Q: The target is molybdenum cofactor guanylyltransferase from Methanonatronarchaeia.

Target sequence: MRSAIILAGGNSTRFGSDKALYEIQDKIMIKHVAENLSQVADRIVAVAKDEAQGETIMARVSEIDEITYDPIKNYGPVAGIFAGLMTLREGTAVITGCDMPYINRKVINYLYKATDNHDAAVPKHKNGHLEFLPTTIKVKQGRKATKLALREADKRILNILQRIDVNYVPVSKIKEIDPELKTFKDINQIEDIEKPVCSENKSKNRLQPGR

Starting minibinder sequence: NRLIEEAEEYIEKTEDPERKEVLKRILREILRVPDPDRRERLLRLLLRAAQGDPRAFDFLKRLFVDDD

Computed backbone of the complex, before any changes:
Amino acid sequence: MRSAIILAGGNSTRFGSDKALYEIQDKIMIKHVAENLSQVADRIVAVAKDEAQGETIMARVSEIDEITYDPIKNYGPVAGIFAGLMTLREGTAVITGCDMPYINRKVINYLYKATDNHDAAVPKHKNGHLEFLPTTIKVKQGRKATKLALREADKRILNILQRIDVNYVPVSKIKEIDPELKTFKDINQIEDIEKPVCSENKSKNRLQPGR
Amino acid sequence: NRLIEEAEEYIEKTEDPERKEVLKRILREILRVPDPDRRERLLRLLLRAAQGDPRAFDFLKRLFVDDD
């Protein structure tokens, strides 16, 4: 079974409003993520920050099968990951942010396959830098690792990875699938949003008018 | 500290003996969490569970009590 967990409870400070619910081309941002994931995942779970956000997401995003909640505000992503994994029994889950509307389904499919003989698959740059989102993780092993990480002092996602068998996937292999690495592009401000009508000289994650 | 004392008070008021014992176990486990900031946030969540919040209770039970 292939599942997806979308972390919707992240910080929205730069948007002045809820980033997950910000509209891009007539769809809220999390719907863009869910649509891309629905093509490679059998089940999609969103981890909402509160009941109001969860109700809005469920009403507007038909691709999401279940809403769960991270009840510990500002505790870091590990608590949200644990909340999402608790809704699942087994298989492999991809973990994503709600702010990744350009996630490439073929990259996600590659990460699922890269997890087959391991506990997780995590993209790794040549210089050793890790891309923590998206990552794929076996549900049972991930749930156990996140539980232990929440009990310890280290809130970082890296604490989870140290407890399991990780396949570190070279980003160079991902670049063969997604040459612009759009899968790793997160939206932190309005300028990060790609412009669909006039994309004549796109060389960055954002196109400026008159360039 | 005052947060621990308040949690203990609400746990003792809990009428269901099974729920009370689960809450007591959760408190013991939280007090073993080494990071002070994380421990305080978990204590505040435990207080909500002891006051009747079912989502706080379920999360803490799954984190500290339930098996994999």

A: All structures and binding outcomes here are computed predictions, not measurements.

Q: Is the binder swap R38L predicted to be deleterious to binding?

A: No, it is predicted to be advantageous, and it carries forward. In the binder's third helix, Arg38 hydrogen-bonds to target Tyr75 and the backbone around Leu150. Leu38 gives up those bonds to rest against target Ile72, Tyr75 and Ala153, while binder Leu42 also reaches Ile72. Nonpolar packing seems to suit this patch enough to offset even the lost salt bridge from binder Asp37 to target Lys155.

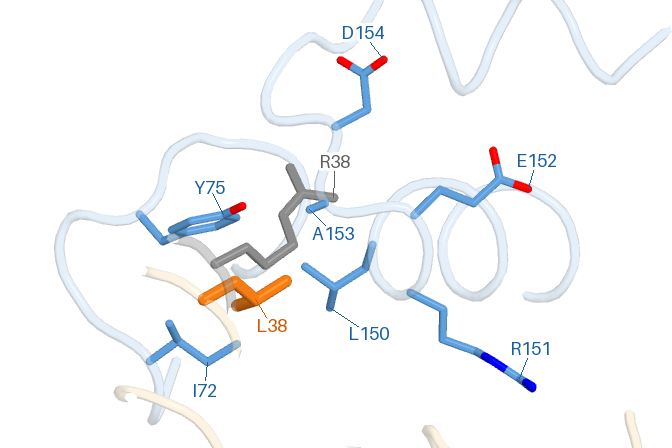
R38L, with the old side chain gray, the new one orange, and target residues including Ile72, Tyr75 and Ala153 blue. In every panel, a dashed line is a polar contact in that particular model; some don't hold up in repeat predictions, and the text doesn't count them.

Q: Can you tell me how binding shifts, if at all, with E29N?

A: Predicted binding hardly shifts, so the swap is not kept. Glu29, in the binder's second helix, forms a salt bridge with target Arg151, whereas Asn29 has no lasting contact. That charge pair apparently adds little.

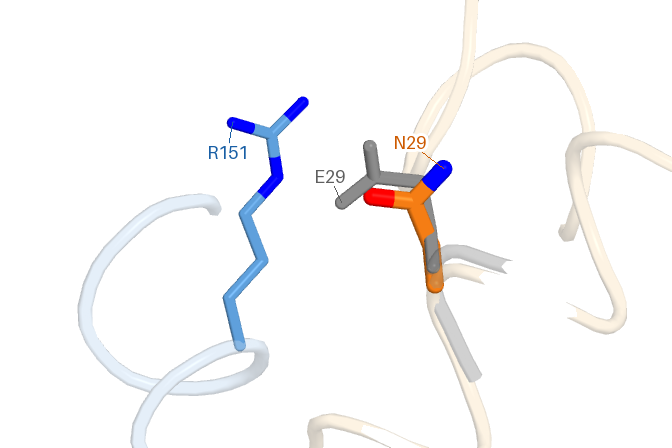
E29N beside target Arg151.

Q: How does the L38Y/L63H mutant stack up against the best design so far?

A: Far behind it in the predictions. Binder Leu38 sits against target Ile72, Tyr75 and Ala153, and binder Leu63, in the fourth helix, against target Phe82, Lys147, Leu150 and Arg151. The mutant cannot be placed reliably, so its contacts are unknown. More polar rings may fit these sites poorly, but neither swap can be singled out.

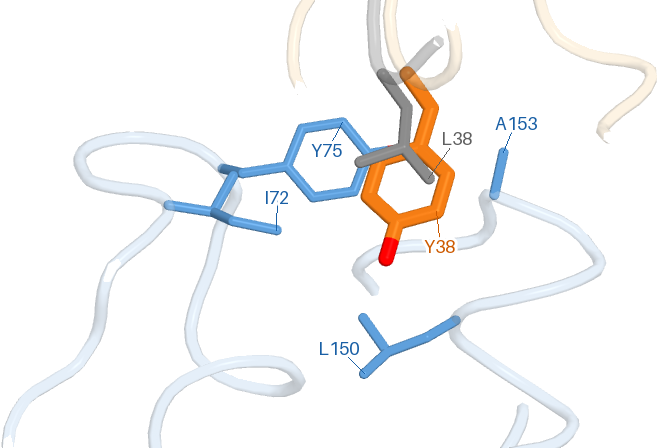
L38Y with target Ile72, Tyr75, Leu150 and Ala153.

Q: Does L45V/R62A bind more tightly than the best design so far?

A: Yes, it is modelled to bind more tightly, and both swaps stay. Binder Val45 touches target Pro71, as leucine does. Binder Arg62 lies on target Met86 and bonds to its backbone, but sits near the target's positive Arg143. Ala62 fits against target Phe82 and Met86, and its backbone hydrogen-bonds to Lys147. Less repulsion and a closer fit could explain the gain, though Val45 may contribute.

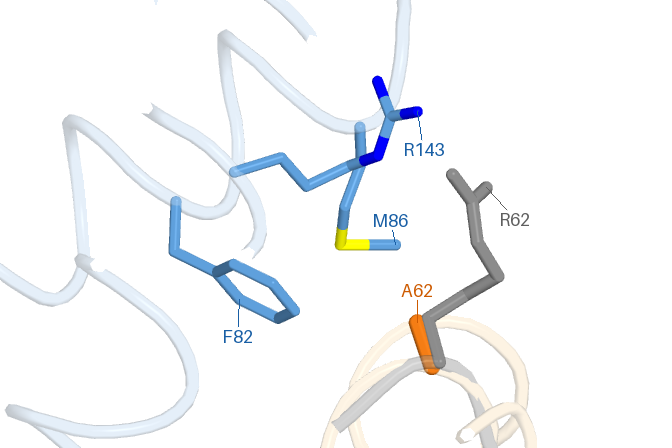
R62A with target Phe82, Met86 and Arg143.

Q: Is I4V/R55N/D58R/D67P deleterious to binding?

A: No, it is computed to help, and this mutant becomes the best design so far. Binder Asn55 keeps arginine's contact with target Tyr69 and adds a hydrogen bond to Glu51. Binder Arg58 leans on target Met86, which aspartate only grazes. Before and after, binder position 4 has no stable contact and position 67 just brushes target Lys147. The new contacts at 55 and 58 are the likeliest explanation, but no swap is isolated.

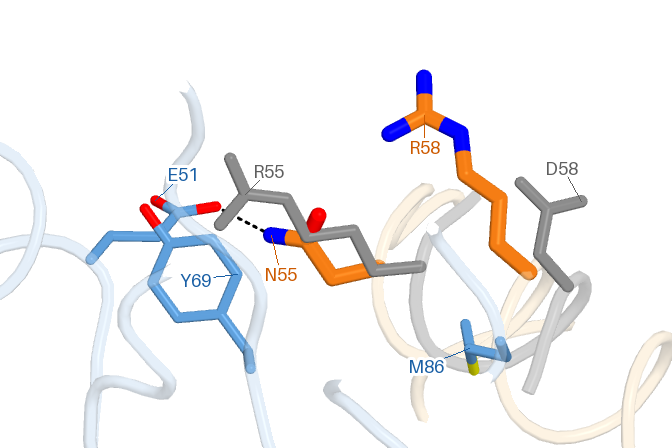
R55N and D58R with target Glu51, Tyr69 and Met86.

Q: How does binding shift, if at all, with L63D/F64Q?

A: It shifts sharply downward in the prediction. Binder Leu63 nestles against target Phe82, Lys147 and Leu150, while binder Phe64 only skims target Arg151. No dependable arrangement emerges for the mutant. Burying a charged aspartate in leucine's place is plausibly costly, although Gln64 may share the blame.

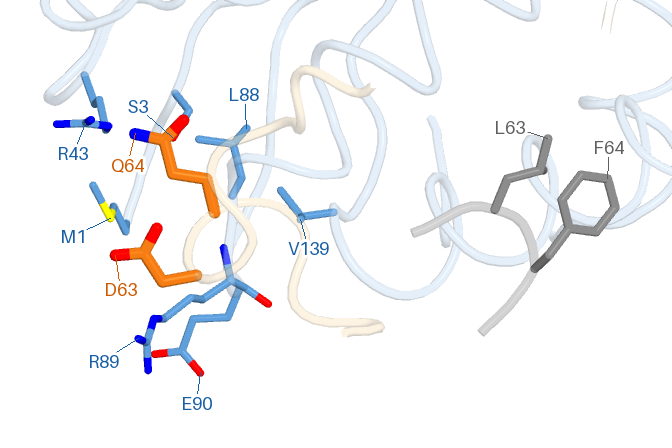
L63D/F64Q laid onto the earlier design's pose, with target residues including Arg43, Leu88, Arg89 and Glu90.

Q: Where does L38I/A62R stand against the best design so far?

A: Far behind it on predicted binding. Binder Ile38 retains leucine's contacts with target Tyr75 and Ala153. Binder Arg62 still meets target Phe82 and Met86 but lacks alanine's backbone bond to Lys147. Binder Leu42 also loses target Ile72, and binder Phe59 loses target Met86, though other contacts appear. The long arginine may unsettle the fit, as may isoleucine's different branching.

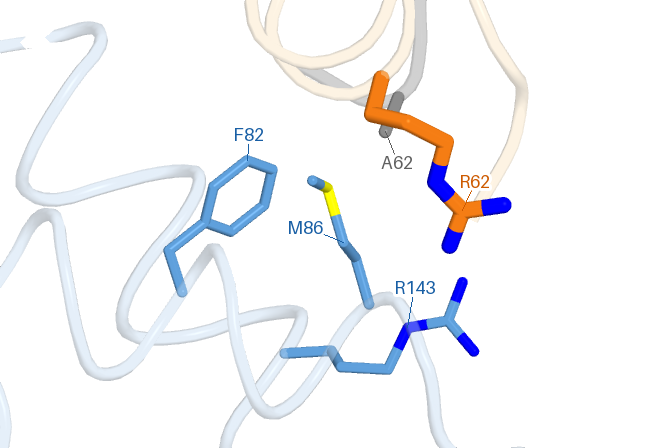
A62R with target Phe82, Met86 and Arg143.

Q: Does P34H/A62S bind more tightly than the best design so far?

A: No, it is expected to bind about as tightly, and neither swap is kept. The binder's loop residue Pro34 scarcely reaches target Arg151, and His34 finds no steady partner. Binder Ser62 reproduces alanine's contacts with target Phe82, Met86 and Lys147, suggesting that another small side chain fits here.

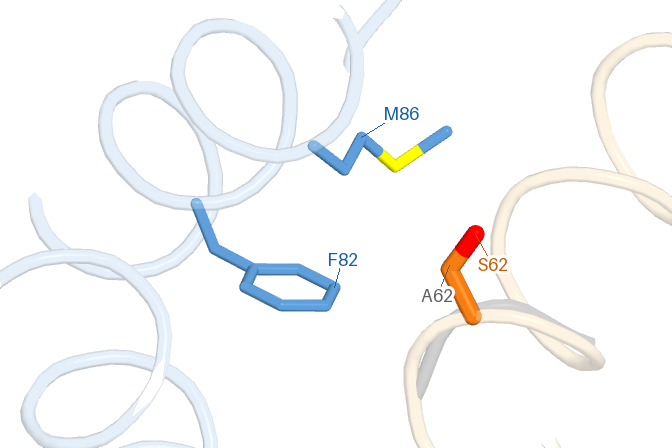
A62S with target Phe82 and Met86.

Q: Is V45I/N55V/F59A/F64K deleterious to binding?

A: Yes, severely so in the prediction. Binder Phe59 lies among target Pro71, Ile72, Phe82, Ala83 and Met86, a nonpolar surface that alanine would probably leave uncovered. Valine at binder position 55 also cannot make asparagine's side-chain bond to target Glu51. The other swaps alter binder Val45, on target Pro71 and Ile72, and the binder's peripheral Phe64. With no trustworthy placement for the mutant, the cause stays uncertain.

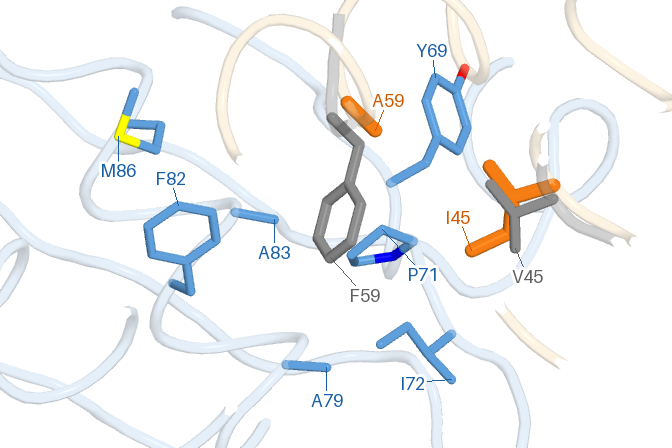
F59A and V45I with target residues including Pro71, Ile72, Phe82 and Met86.

Q: Which way, if any, does binding shift with L63Q/D68G?

A: Downward, by the prediction. Binder Gln63 keeps leucine's contacts with target Phe82, Lys147 and Leu150, even adding a hydrogen bond to the Lys147 backbone. Binder Gly68 keeps aspartate's backbone bond to target Arg143. The contacts do not explain the drop; burying a polar amide or removing a negative charge beside basic residues might.

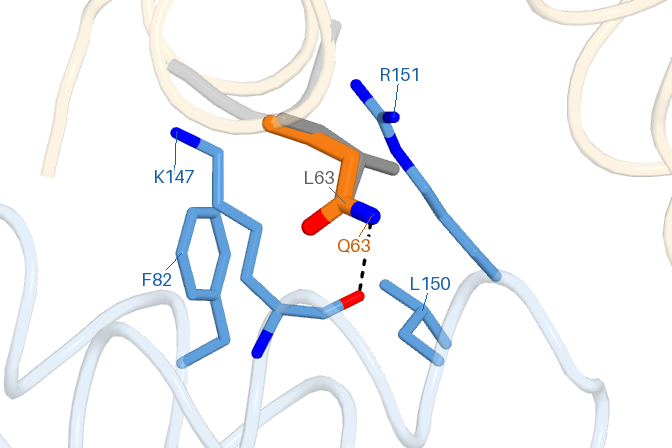
L63Q with target Phe82, Lys147, Leu150 and Arg151.

Q: How does L38F/R41L/F59M/D66S stack up against the best design so far?

A: It is modelled far behind. Binder Phe38 adds contacts with target Ile72 and Leu150, and binder Ser66 preserves a backbone bond to target Lys147. But binder Arg41 lies along target Ile72 and Tyr75 and bonds to the Lys73 backbone, whereas Leu41 merely grazes Tyr75. Binder Met59 also loses phenylalanine's contact with target Met86. These losses may outweigh the added packing.

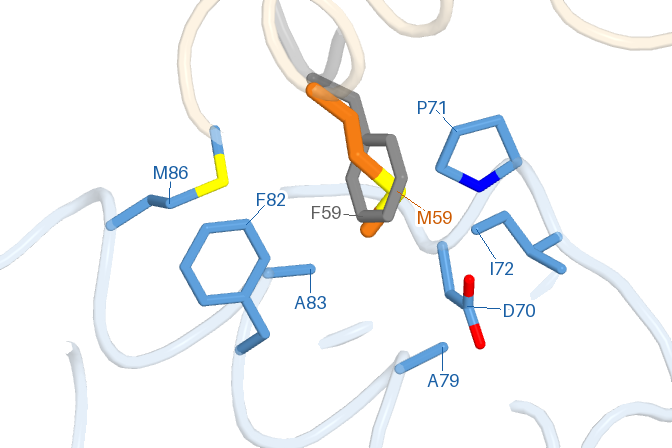
F59M with target residues including Pro71, Ile72, Phe82 and Met86.

Q: Does V33T/L38E/F59I/F64L bind more tightly than the best design so far?

A: No, it is predicted to bind much less tightly. Binder Glu38 hydrogen-bonds to target Tyr75 but loses Ala153. Binder Ile59 loses target Ile72, and binder Leu63 comes off target Phe82. The swaps at 33 and 64 remove only faint contacts with target Arg151. A charge at 38 and thinner nonpolar packing are both plausible causes.

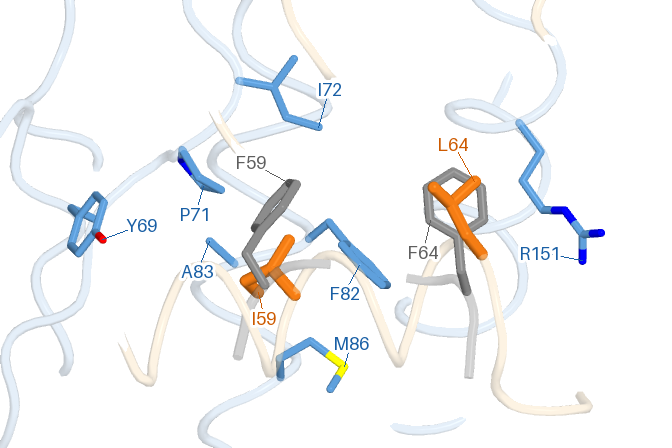
F59I and F64L with target residues including Ile72, Phe82, Met86 and Arg151.

Q: Is E8R deleterious to binding?

A: No, it is computed to be neutral, and Glu8 stays. Neither side chain engages the target from this spot in the binder's first helix, which probably explains why reversing the charge matters little. Binder Phe59 loses target Met86 here too, so that contact alone seems dispensable.

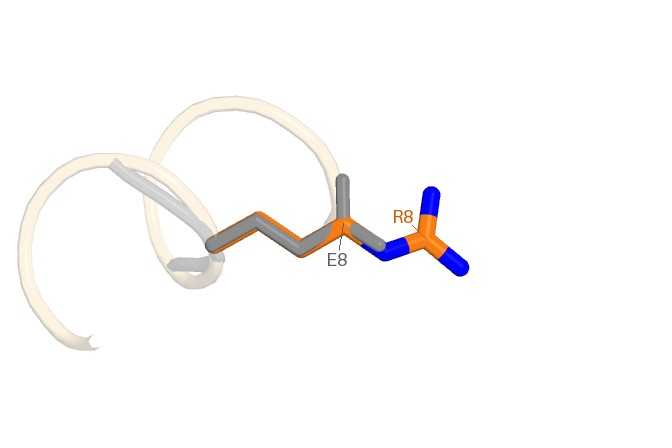
E8R, with no target residue close enough to be drawn.

Q: Can you tell me how binding shifts, if at all, with L38W?

A: It stays about level in the prediction, so Leu38 remains. Binder Trp38 keeps target Tyr75 and Ala153, adds Ile72 and Leu150, and bonds to the Leu150 backbone. Meanwhile, binder Arg41 and Leu42 both lose target Ile72. The site evidently has room for a large ring, but its gains may come at its neighbors' expense.

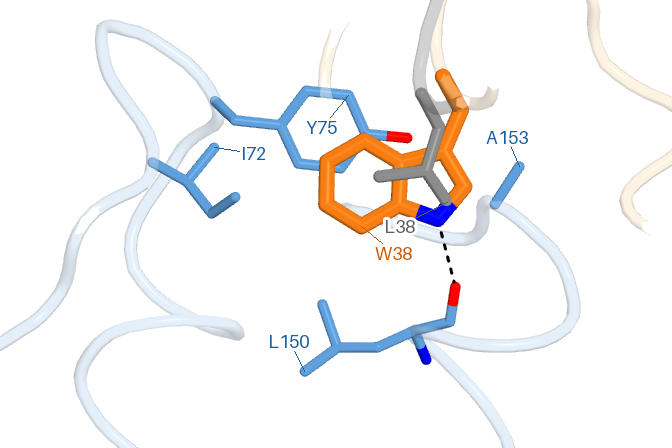
L38W with target Ile72, Tyr75, Leu150 and Ala153.

Q: How does R41F compare with the best design so far?

A: It falls behind on predicted binding. Binder Phe41 covers target Ile72 and Tyr75 as arginine does, but cannot hydrogen-bond to the Lys73 backbone. This lone swap suggests that arginine does double duty, packing with its long stem while its polar tip holds the target's loop.

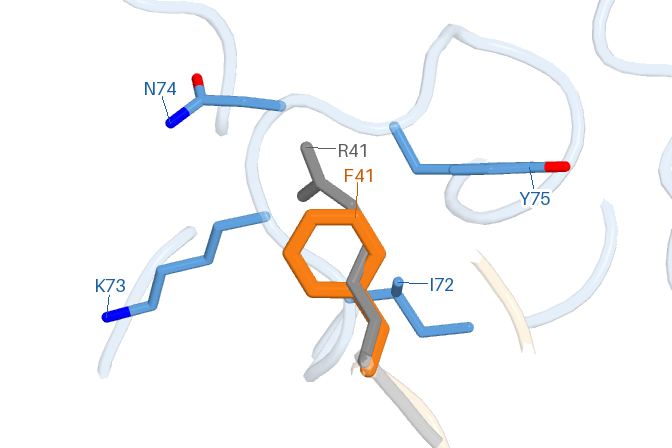
R41F with target Ile72, Lys73, Asn74 and Tyr75.

Q: Does L42F/F59L/A62L/D68Y bind more tightly than the best design so far?

A: No, far less tightly, as modelled. Binder Phe42 still touches target Ile72, and binder Tyr68 adds contact with target Lys144. However, binder Leu59 loses target Ile72, Phe82 and Met86, and binder Leu62 loses Phe82 too. Shrinking 59 while enlarging 62 may spoil the fit despite both staying nonpolar, though the other swaps could also matter.

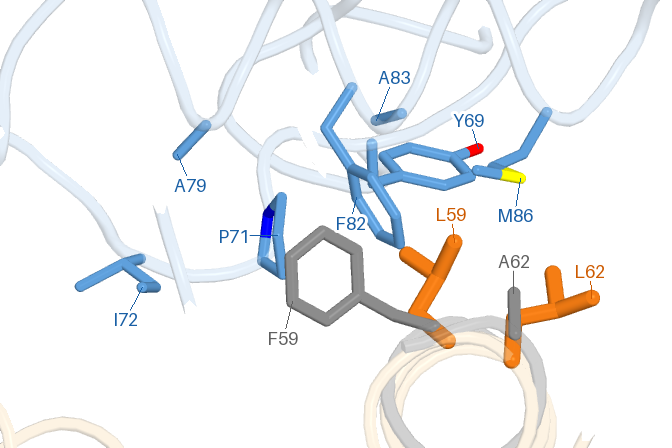
F59L and A62L with target residues including Pro71, Ile72, Phe82 and Met86.

Q: Is R41L/L42A/V45D/D66N deleterious to binding?

A: Yes, the predicted loss is large. Binder Leu41 lacks arginine's bond to the target's Lys73 backbone, and binder Ala42 and Asp45 both lose target Ile72. Asp45 also sets a charge against target Pro71. Binder Asn66 keeps the backbone bond to target Lys147. Together, the third-helix swaps probably loosen the hold on the target's loop.

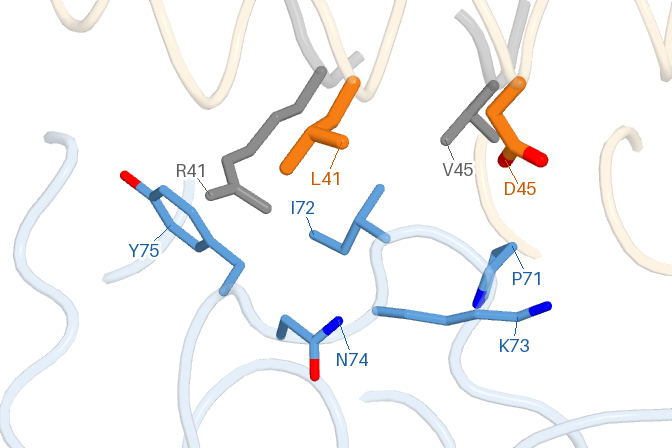
R41L and V45D with target Pro71, Ile72, Lys73, Asn74 and Tyr75.

Q: Which design is best overall?

A: The one carrying I4V/R38L/L45V/R55N/D58R/R62A/D67P. Its predicted binding is far better than the starting design's, and its interface is modelled with confidence.

Final sequence: NRLVEEAEEYIEKTEDPERKEVLKRILREILRVPDPDLRERLLRVLLRAAQGDPNAFRFLKALFVDPD

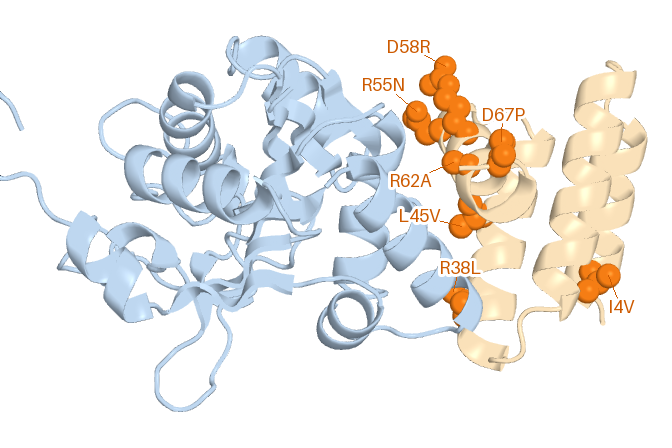
The whole final complex, with the target pale blue, the binder pale orange, and side chains that differ from the start as orange spheres.

Q: What does this target want from a binder?

A: The predictions favor close nonpolar packing from the binder's third and fourth helices, edged with hydrogen bonds. Against the target's loop from Pro71 to Tyr75, they favor leucine at binder position 38, with tryptophan about equal, alongside nonpolar Leu42 and Val45. Binder position 41 does best with arginine, which both packs and bonds to the target backbone.

Around target Phe82, Met86 and Leu150, they favor the binder's aromatic Phe59, a small residue such as alanine or serine at 62, and nonpolar Leu63. At the edge, binder Asn55 bonds to target Glu51 and binder Arg58 rests on target Met86. These preferences come from combined swaps, so they are less certain than those at 38 and 41.

The predictions argue against charge at binder positions 38 and 45, polar residues at 63, bulk at 62, and giving up Phe59's ring or Arg41's hydrogen bond. Extra contacts alone do not ensure better predicted binding, especially when neighboring residues lose theirs.